# Substitutions in a nanobody directed at a DUF2187 protein

The target was a DUF2187 domain-containing protein from Lacticaseibacillus.

Target sequence: MDAITRDAIVACAANGNMEHDFIGQVVKVYENSALVQILEHHADDRMNARELLHQVVISLRQMTVMTPGRPAEEEAAEALESVG

Starting nanobody, numbered sequentially: QVQLQESGGGLVQAGGSLRLSCAASGSRYALPAMGWYRQAPGKEREFVAGIRISGRTKYADSVKGRFTISRDNAKNTVYLQMNSLKPEDTAVYYCAVGKESDWDELHFEDSDMDYWGQGTQVTVSS

Predicted starting complex, target first:
């Protein structure tokens, strides 16, 4: 089971902003959601993706890792260093 | 600025195999669309095979069943396995990538591809 971390390629379920499932890449992870760069989408979502500037915040529960991102240990270590 | 580096070309006898690779560098994000095109002397450049980040593929009729496209998303690299090569496959093979992908509108037209490699020569002798 791969963690959702920065740079992971994720399959994302449709939500209120995207009418169909789409594929993206994790830009930033929050507590219960992540900012995702939209990479591939249904043609009906072309204008939705453009209105979002190809970035959307989506719940972690609505995504599945296709390609692992940065190791979870590395992500956690960087977060601790930022806080000080 | 995305840069593409093709490799794997060469001289091979008819019936032989080659595997082309194309590594993309300089992209902030994974590339949604990757493809291979070829141009034989005196002919227009033509589509060979394409693959989306989802893994969905498209092939030119002339190569179906003989060529297989694949990609490694972690390495931003696309591959073309070419089997049962024929003299008619002789061409310069170009890697190309696009920054947008959708199911109904990305047909791998030249105008859909944003960055192109320098090409690698494939020569199939009789």
């Amino acid at each position: 089971m791969d963690a959702i971390t920065r740079d992971a390629i994720v399959a994302c379920a449709a939500n209120g902003n995207m009418e169909h499932d789409f594929i993206g890449q994790v830009v930033k992870v929050y507590e219960n959601s992540a900012l995702v760069q939209i990479l591939e989408h249904h043609a009906d979502d072309r204008m939705n993706a453009r209105e979002l500037l190809h970035q959307v915040v989506i719940s972690l529960r609505q995504m599945t890792v296709m390609t692992p991102g940065r190791p979870a240990e590395e992500e956690a270590a960087e977060a601790l260093e930022s806080v000080g | 600025q995305v840069q593409l580096q093709e490799s794997g070309g060469g001289l091979v006898q008819a019936g032989g195999s080659l595997r082309l690779s194309c590594a993309a560098s300089g992209s902030r994000y994974a590339l949604p669309a990757m493809g291979w095109y070829r141009q034989a002397p005196g002919k227009e450049r033509e589509f060979v095979a394409g693959i989306r980040i989802s893994g969905r593929t498209k092939y030119a009729d002339s190569v179906k069943g003989r060529f297989t496209i694949s990609r490694d998303n972690a390495k931003n690299t696309v591959y073309l396995q070419m089997n049962s090569l024929k003299p008619e496959d002789t061409a310069v093979y170009y890697c190309a990538v696009g920054k947008e992908s959708d199911w109904d509108e990305l047909h791998f037209e030249d105008s859909d591809m944003d960055y192109w490699g320098q090409g690698t020569q494939v020569t199939v002798s009789s």

All structures and binding outcomes described here came from computation rather than experiment.

## Trp103Tyr

Relative to the starting design, Trp103Tyr made the predicted interaction neither stronger nor weaker. In the binder's CDR3, tryptophan had only grazed target His41, and tyrosine brushed Glu40, His41, His42, Ala43 and Arg46. Neither ring packed firmly, which may explain the tie. The starting design remained the current lead.

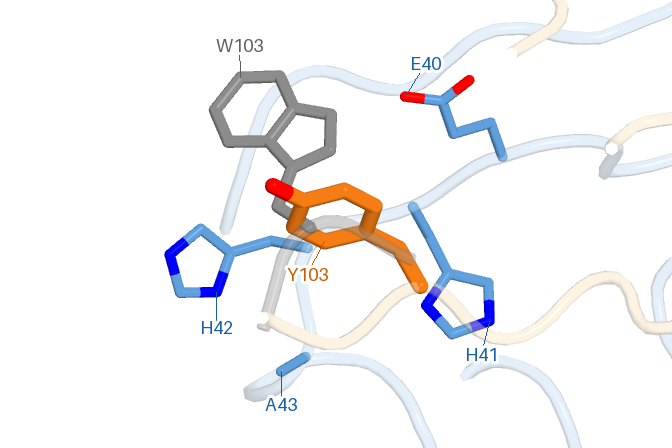
Trp103Tyr near target Glu40 to Ala43, with the old binder overlaid on the new pose (old side chain gray, new orange, target blue). Throughout, dashed lines are the polar contacts of just the one model drawn; the text counts only contacts that most of the models share.

## Tyr29Ser

The CDR1 substitution Tyr29Ser was predicted to destabilize binding and was dropped. Tyrosine had rested against target Val27 and Gln37 and hydrogen-bonded to Gln55. Serine, apparently too short to cover these strands, made only glancing contact with Gln25.

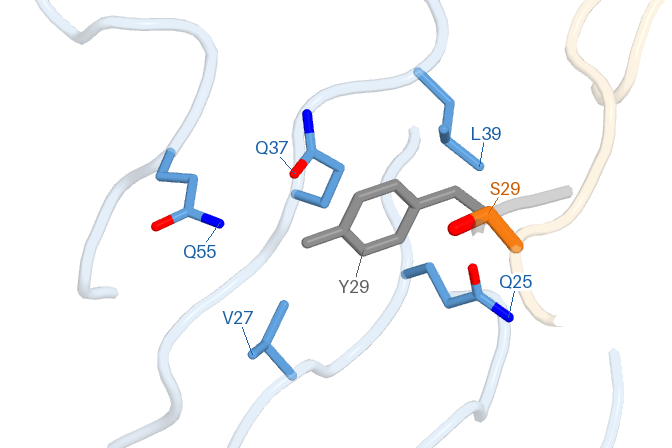
Tyr29Ser beside target Gln25, Val27, Gln37 and Gln55.

## Ser101Ala

Ser101Ala left the modelled complex about as stable as before and was not adopted. Serine had skimmed target Leu39 to His41, whereas alanine packed against Glu40 and formed backbone hydrogen bonds with Leu39 and His41. Binder Glu100 also engaged target His41 and His54. However, binder Ile53 lost target Leu39 and Ser54 lost its bonds to Glu40, so CDR2 losses may have cancelled CDR3 gains.

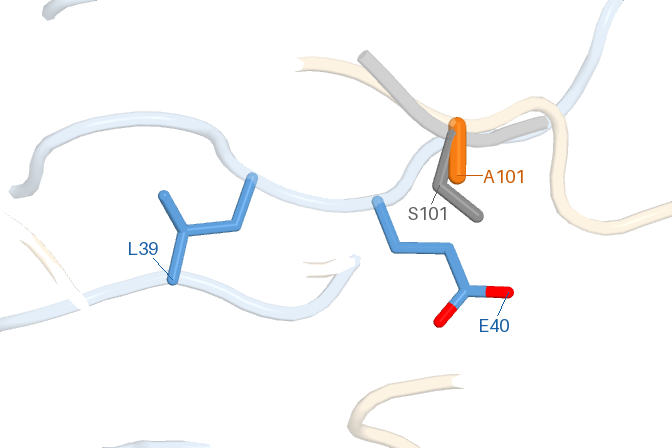
Ser101Ala beside target Leu39 and Glu40.

## Tyr29Leu + Ser54Ile

With Tyr29Leu + Ser54Ile, predicted affinity fell sharply, and the current lead stood. Leucine touched target Gln25 and Gln37 but not Val27 or Gln55. In CDR2, isoleucine traded serine's hydrogen bonds to target Glu40 for packing against Ile23 and Met66. Either loss could have mattered, and new CDR3 contacts did not compensate.

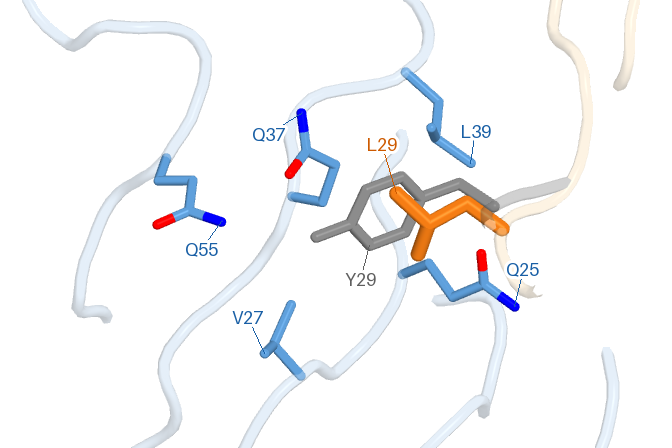
Tyr29Leu beside target Gln25, Val27, Gln37 and Gln55.

## Arg52Leu

Arg52Leu strengthened the predicted interaction, and this candidate became the current lead. Both residues packed against target Glu40, and arginine had formed no salt bridge there despite its charge. With leucine, binder Ile53 gained a backbone hydrogen bond to Glu40, and framework Asn73 reached target Ile9. The compact nonpolar side chain may have seated CDR2 better.

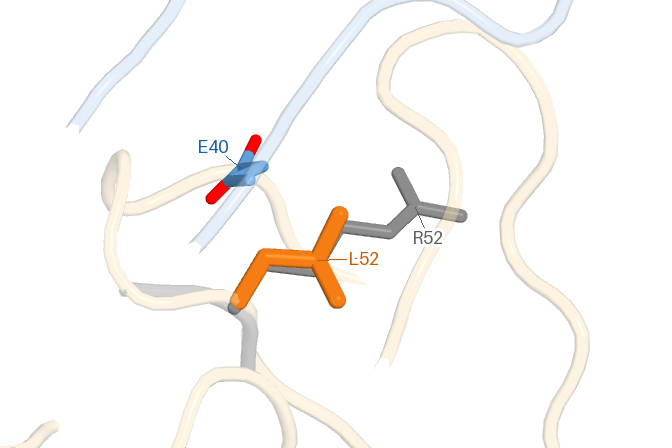
Arg52Leu beside target Glu40.

## Tyr29Ser + Leu52Arg + Ser54Thr

Tyr29Ser + Leu52Arg + Ser54Thr was strongly destabilizing in the prediction and was discarded. No reliable pose emerged, so new contacts could not be assigned. The candidate combined two residues that had each fared worse individually, leaving threonine's effect unknown.

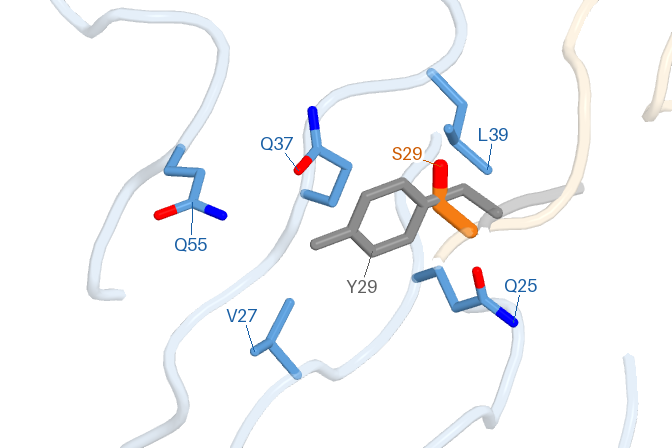
Tyr29Ser with target Gln25, Val27, Gln37 and Gln55.

## Leu52Lys + Glu100Trp + Asp102Met

Leu52Lys + Glu100Trp + Asp102Met greatly destabilized the modelled complex and was rejected. Lysine still lay against target Glu40, and tryptophan reached His54 where glutamate had lacked a steady partner. Methionine replaced the current lead's salt bridge to target Arg46 with packing against His41, Ala43 and Arg46. Binder Ile53 lost its Leu39 contact and its backbone bond to Glu40. No single substitution could be blamed.

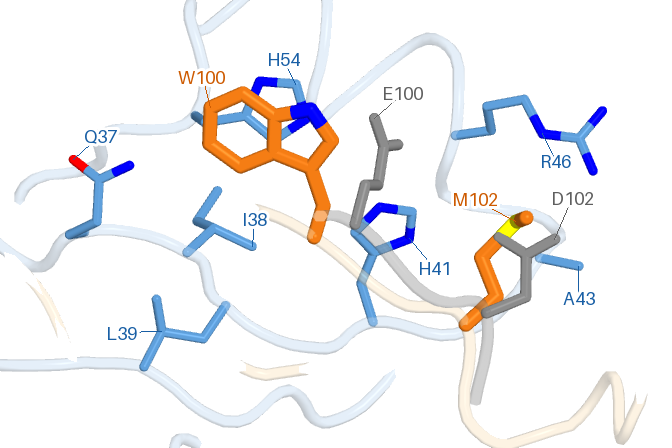
Glu100Trp and Asp102Met near target His41, Ala43, Arg46 and His54.

## Ile53Thr

When Ile53Thr was introduced, expected affinity dropped steeply, so isoleucine stayed. It had packed against target Ile9, Ile23, Leu39 and Glu40. Threonine kept the backbone bond to Glu40 but packed only against Ile9 and Leu39. Its polar hydroxyl probably suited this largely hydrophobic patch poorly.

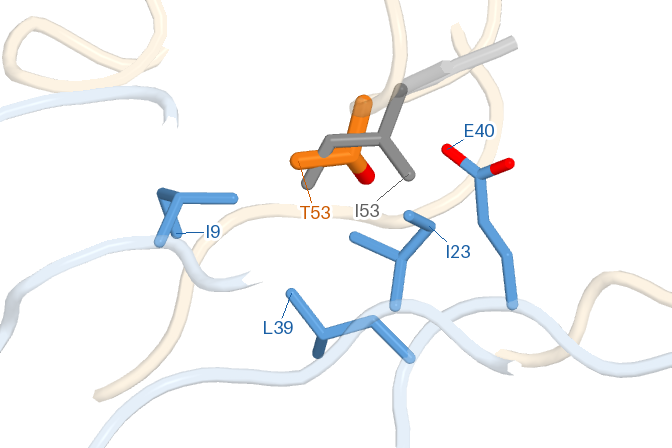
Ile53Thr among target Ile9, Ile23, Leu39 and Glu40.

## Tyr29Phe + Ser54Asn

Compared with the current lead, Tyr29Phe + Ser54Asn weakened the predicted interaction and was set aside. Phenylalanine covered target Gln25, Val27 and Gln37 but had no hydroxyl for Gln55. Asparagine kept the backbone bond to target Glu40 without serine's side-chain bond. Binder Leu52 also lost Glu40 and Ile53 lost Ile9, suggesting a disturbed CDR2, although neither substitution was isolated.

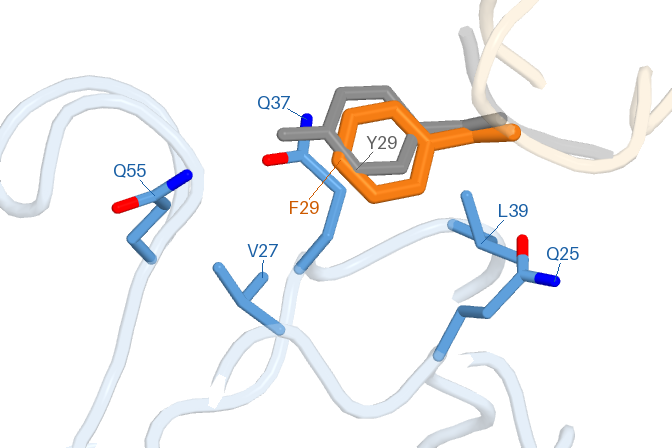
Tyr29Phe beside target Gln25, Val27, Gln37 and Gln55.

## Asp102Leu

Asp102Leu was computed to be destabilizing and was not kept. Aspartate had paired with Arg46 on a target helix, whereas leucine touched only Ala43. Binder Ile53 also lost its backbone bond to target Glu40. Giving up the salt bridge with little packing in return was the likely cost.

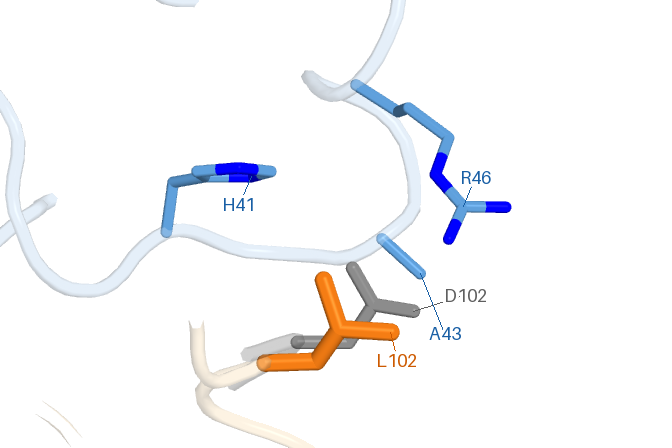
Asp102Leu near target His41, Ala43 and Arg46.

## Tyr29Phe + Ile53Pro

Tyr29Phe + Ile53Pro lowered the predicted stability of the complex, and the current lead remained. Phenylalanine again gained target Gln25 and lost Gln55. Proline, which has no backbone amide hydrogen, lost the bond to target Glu40, along with packing against Ile9 and Ile23. Those losses offered a plausible but unproven explanation.

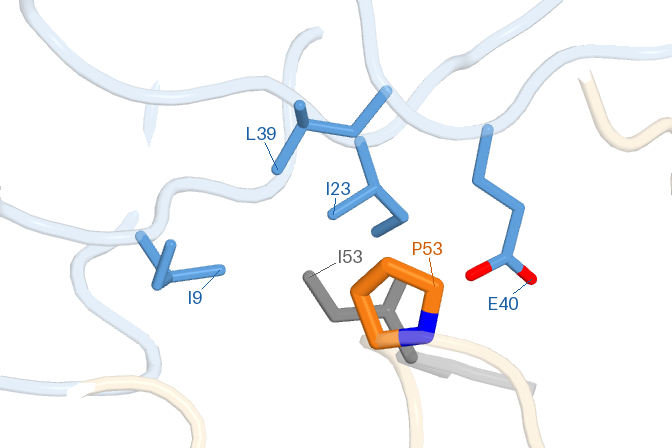
Ile53Pro among target Ile9, Ile23, Leu39 and Glu40.

## Leu52Ala

With Leu52Ala, modelled affinity fell markedly, so leucine was retained. Alanine scarcely reached target Glu40, and the contacts that had arrived with leucine, binder Ile53 to Glu40 and Asn73 to Ile9, disappeared. The position apparently needed some bulk as well as nonpolar character.

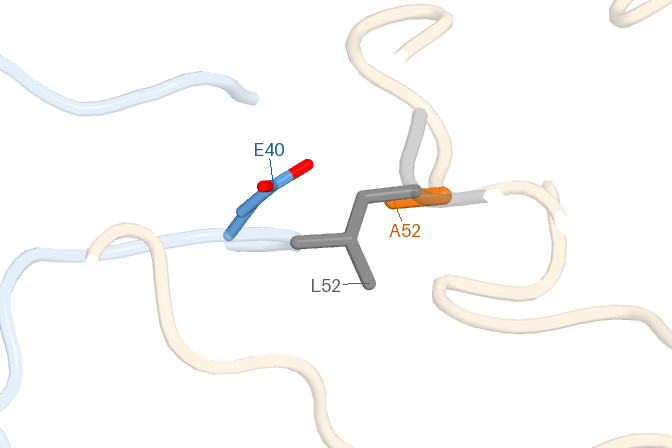
Leu52Ala beside target Glu40.

## Ala30Pro + Leu52Tyr + Asp102Asn

Ala30Pro + Leu52Tyr + Asp102Asn made the predicted interaction much weaker and was abandoned. The substitutions put at risk a CDR1 backbone bond to target Gln25, the packing against Glu40 and the salt bridge to Arg46. Without a dependable pose, contacts could not explain the result.

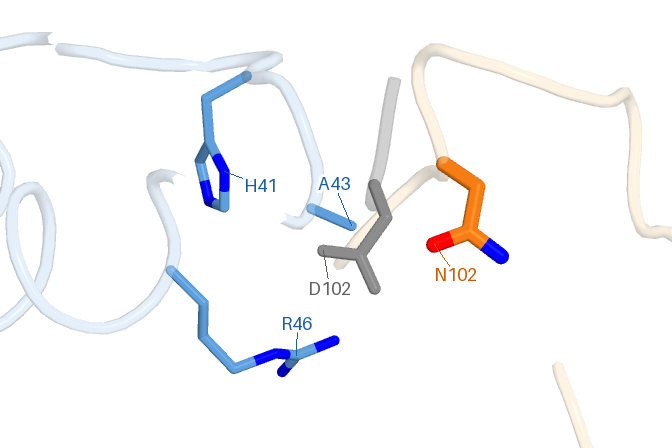
Asp102Asn with target His41, Ala43 and Arg46.

## Ile53Lys + Ser54Glu + Asp104Thr

Ile53Lys + Ser54Glu + Asp104Thr was predicted to be highly destabilizing and was not carried forward. Its pose was also uncertain. In the current lead's arrangement, lysine would have brought charge to the hydrophobic patch, and glutamate would have faced the like-charged target Glu40. Threonine replaced an aspartate that had touched target His42. Their separate effects remained unknown.

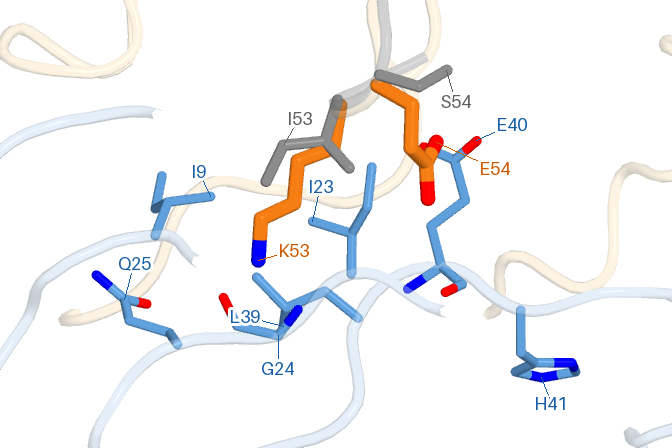
Ile53Lys and Ser54Glu, overlaid on the earlier design's pose, near target Ile9, Ile23, Leu39 and Glu40.

## Ile53Val + Ser101Asp

Ile53Val + Ser101Asp stabilized the modelled complex, giving a new current lead. Valine preserved isoleucine's packing against target Ile9, Ile23, Leu39 and Glu40, though not the backbone bond. Where serine had made only slight contact, aspartate packed against target Ile38, Leu39, His41 and His54, hydrogen-bonded to both histidines and paired backbones with His41. Firmer CDR3 attachment may have helped, but the credit could not be divided.

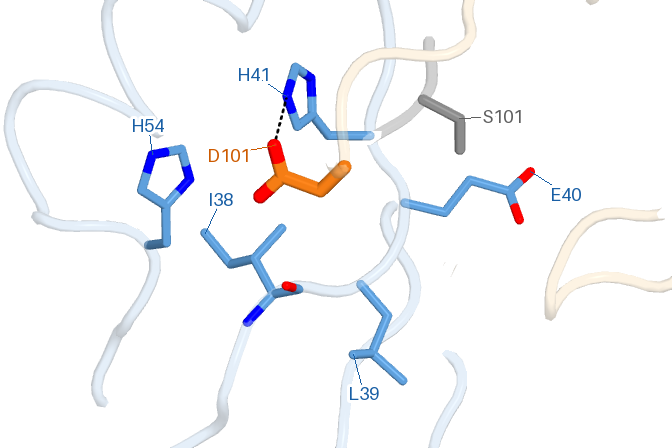
Ser101Asp among target Ile38, Leu39, His41 and His54.

## Tyr29Phe + Asp101Ala + Asp102Phe

With Tyr29Phe + Asp101Ala + Asp102Phe, predicted affinity rose, and the candidate became the current lead. Binder Phe29 exchanged the bond to target Gln55 for contact with Gln25. Ala101 surrendered aspartate's side-chain bonds to the histidines but kept the His41 backbone pairing and packed against Glu40. Phe102 lost the salt bridge yet covered target His41, Ala43 and Arg46, more than leucine had. Binder Trp103 gained packing against target Glu40 and hydrogen bonds to the Asp21 and His41 backbones. The improvement belonged to the combination.

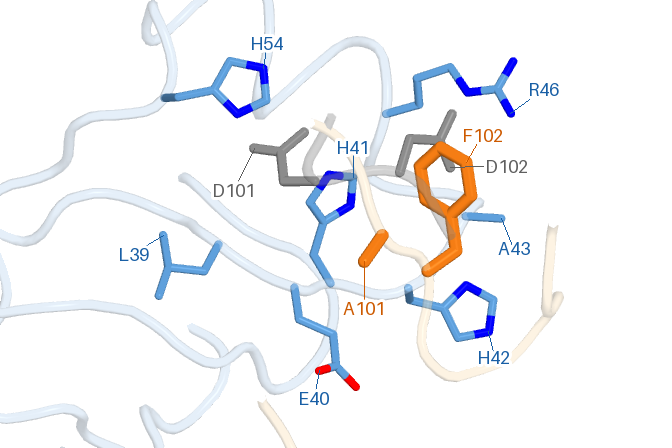
Asp101Ala and Asp102Phe near target Glu40, His41, Ala43, Arg46 and His54.

## What the predictions favor

The best design carried Tyr29Phe + Arg52Leu + Ile53Val + Ser101Ala + Asp102Phe. It had a confidently modelled interface and was predicted to bind far better than the starting nanobody.

Final sequence: QVQLQESGGGLVQAGGSLRLSCAASGSRFALPAMGWYRQAPGKEREFVAGILVSGRTKYADSVKGRFTISRDNAKNTVYLQMNSLKPEDTAVYYCAVGKEAFWDELHFEDSDMDYWGQGTQVTVSS

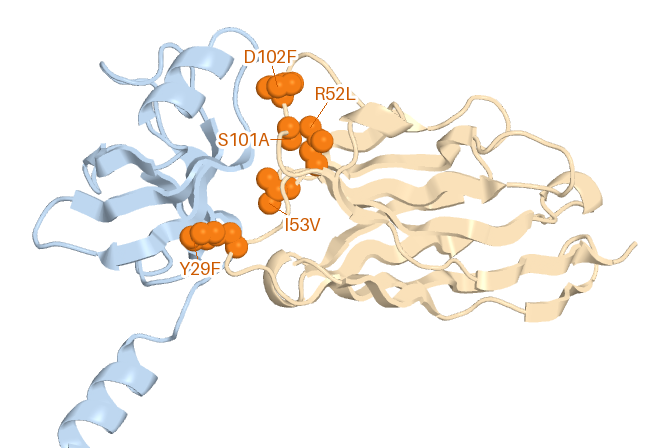
The final complex, with the target pale blue, the binder pale orange and side chains that differ from the start as orange spheres.

The predictions favored an aromatic ring at binder position 29, lying over target Val27 and Gln37. In CDR2, they favored leucine at 52 against target Glu40, valine or isoleucine at 53 against Ile9 and Leu39, and serine at 54 to hydrogen-bond with Glu40. Every candidate that replaced this serine fared worse, though always alongside other substitutions.

In CDR3, the improved combinations had alanine or aspartate at 101, pairing backbones with target His41, and aspartate or phenylalanine at 102, engaging Arg46. Binder Trp103 and Asp104 extended the final interface along the target's His41 to Ala43 loop.

The clearest choices to avoid were serine at 29, alanine or arginine at 52, threonine at 53 and leucine at 102. Overall, the predictions favored nonpolar coverage of the target's strands, with hydrogen bonds preserved around its Glu40 and His41.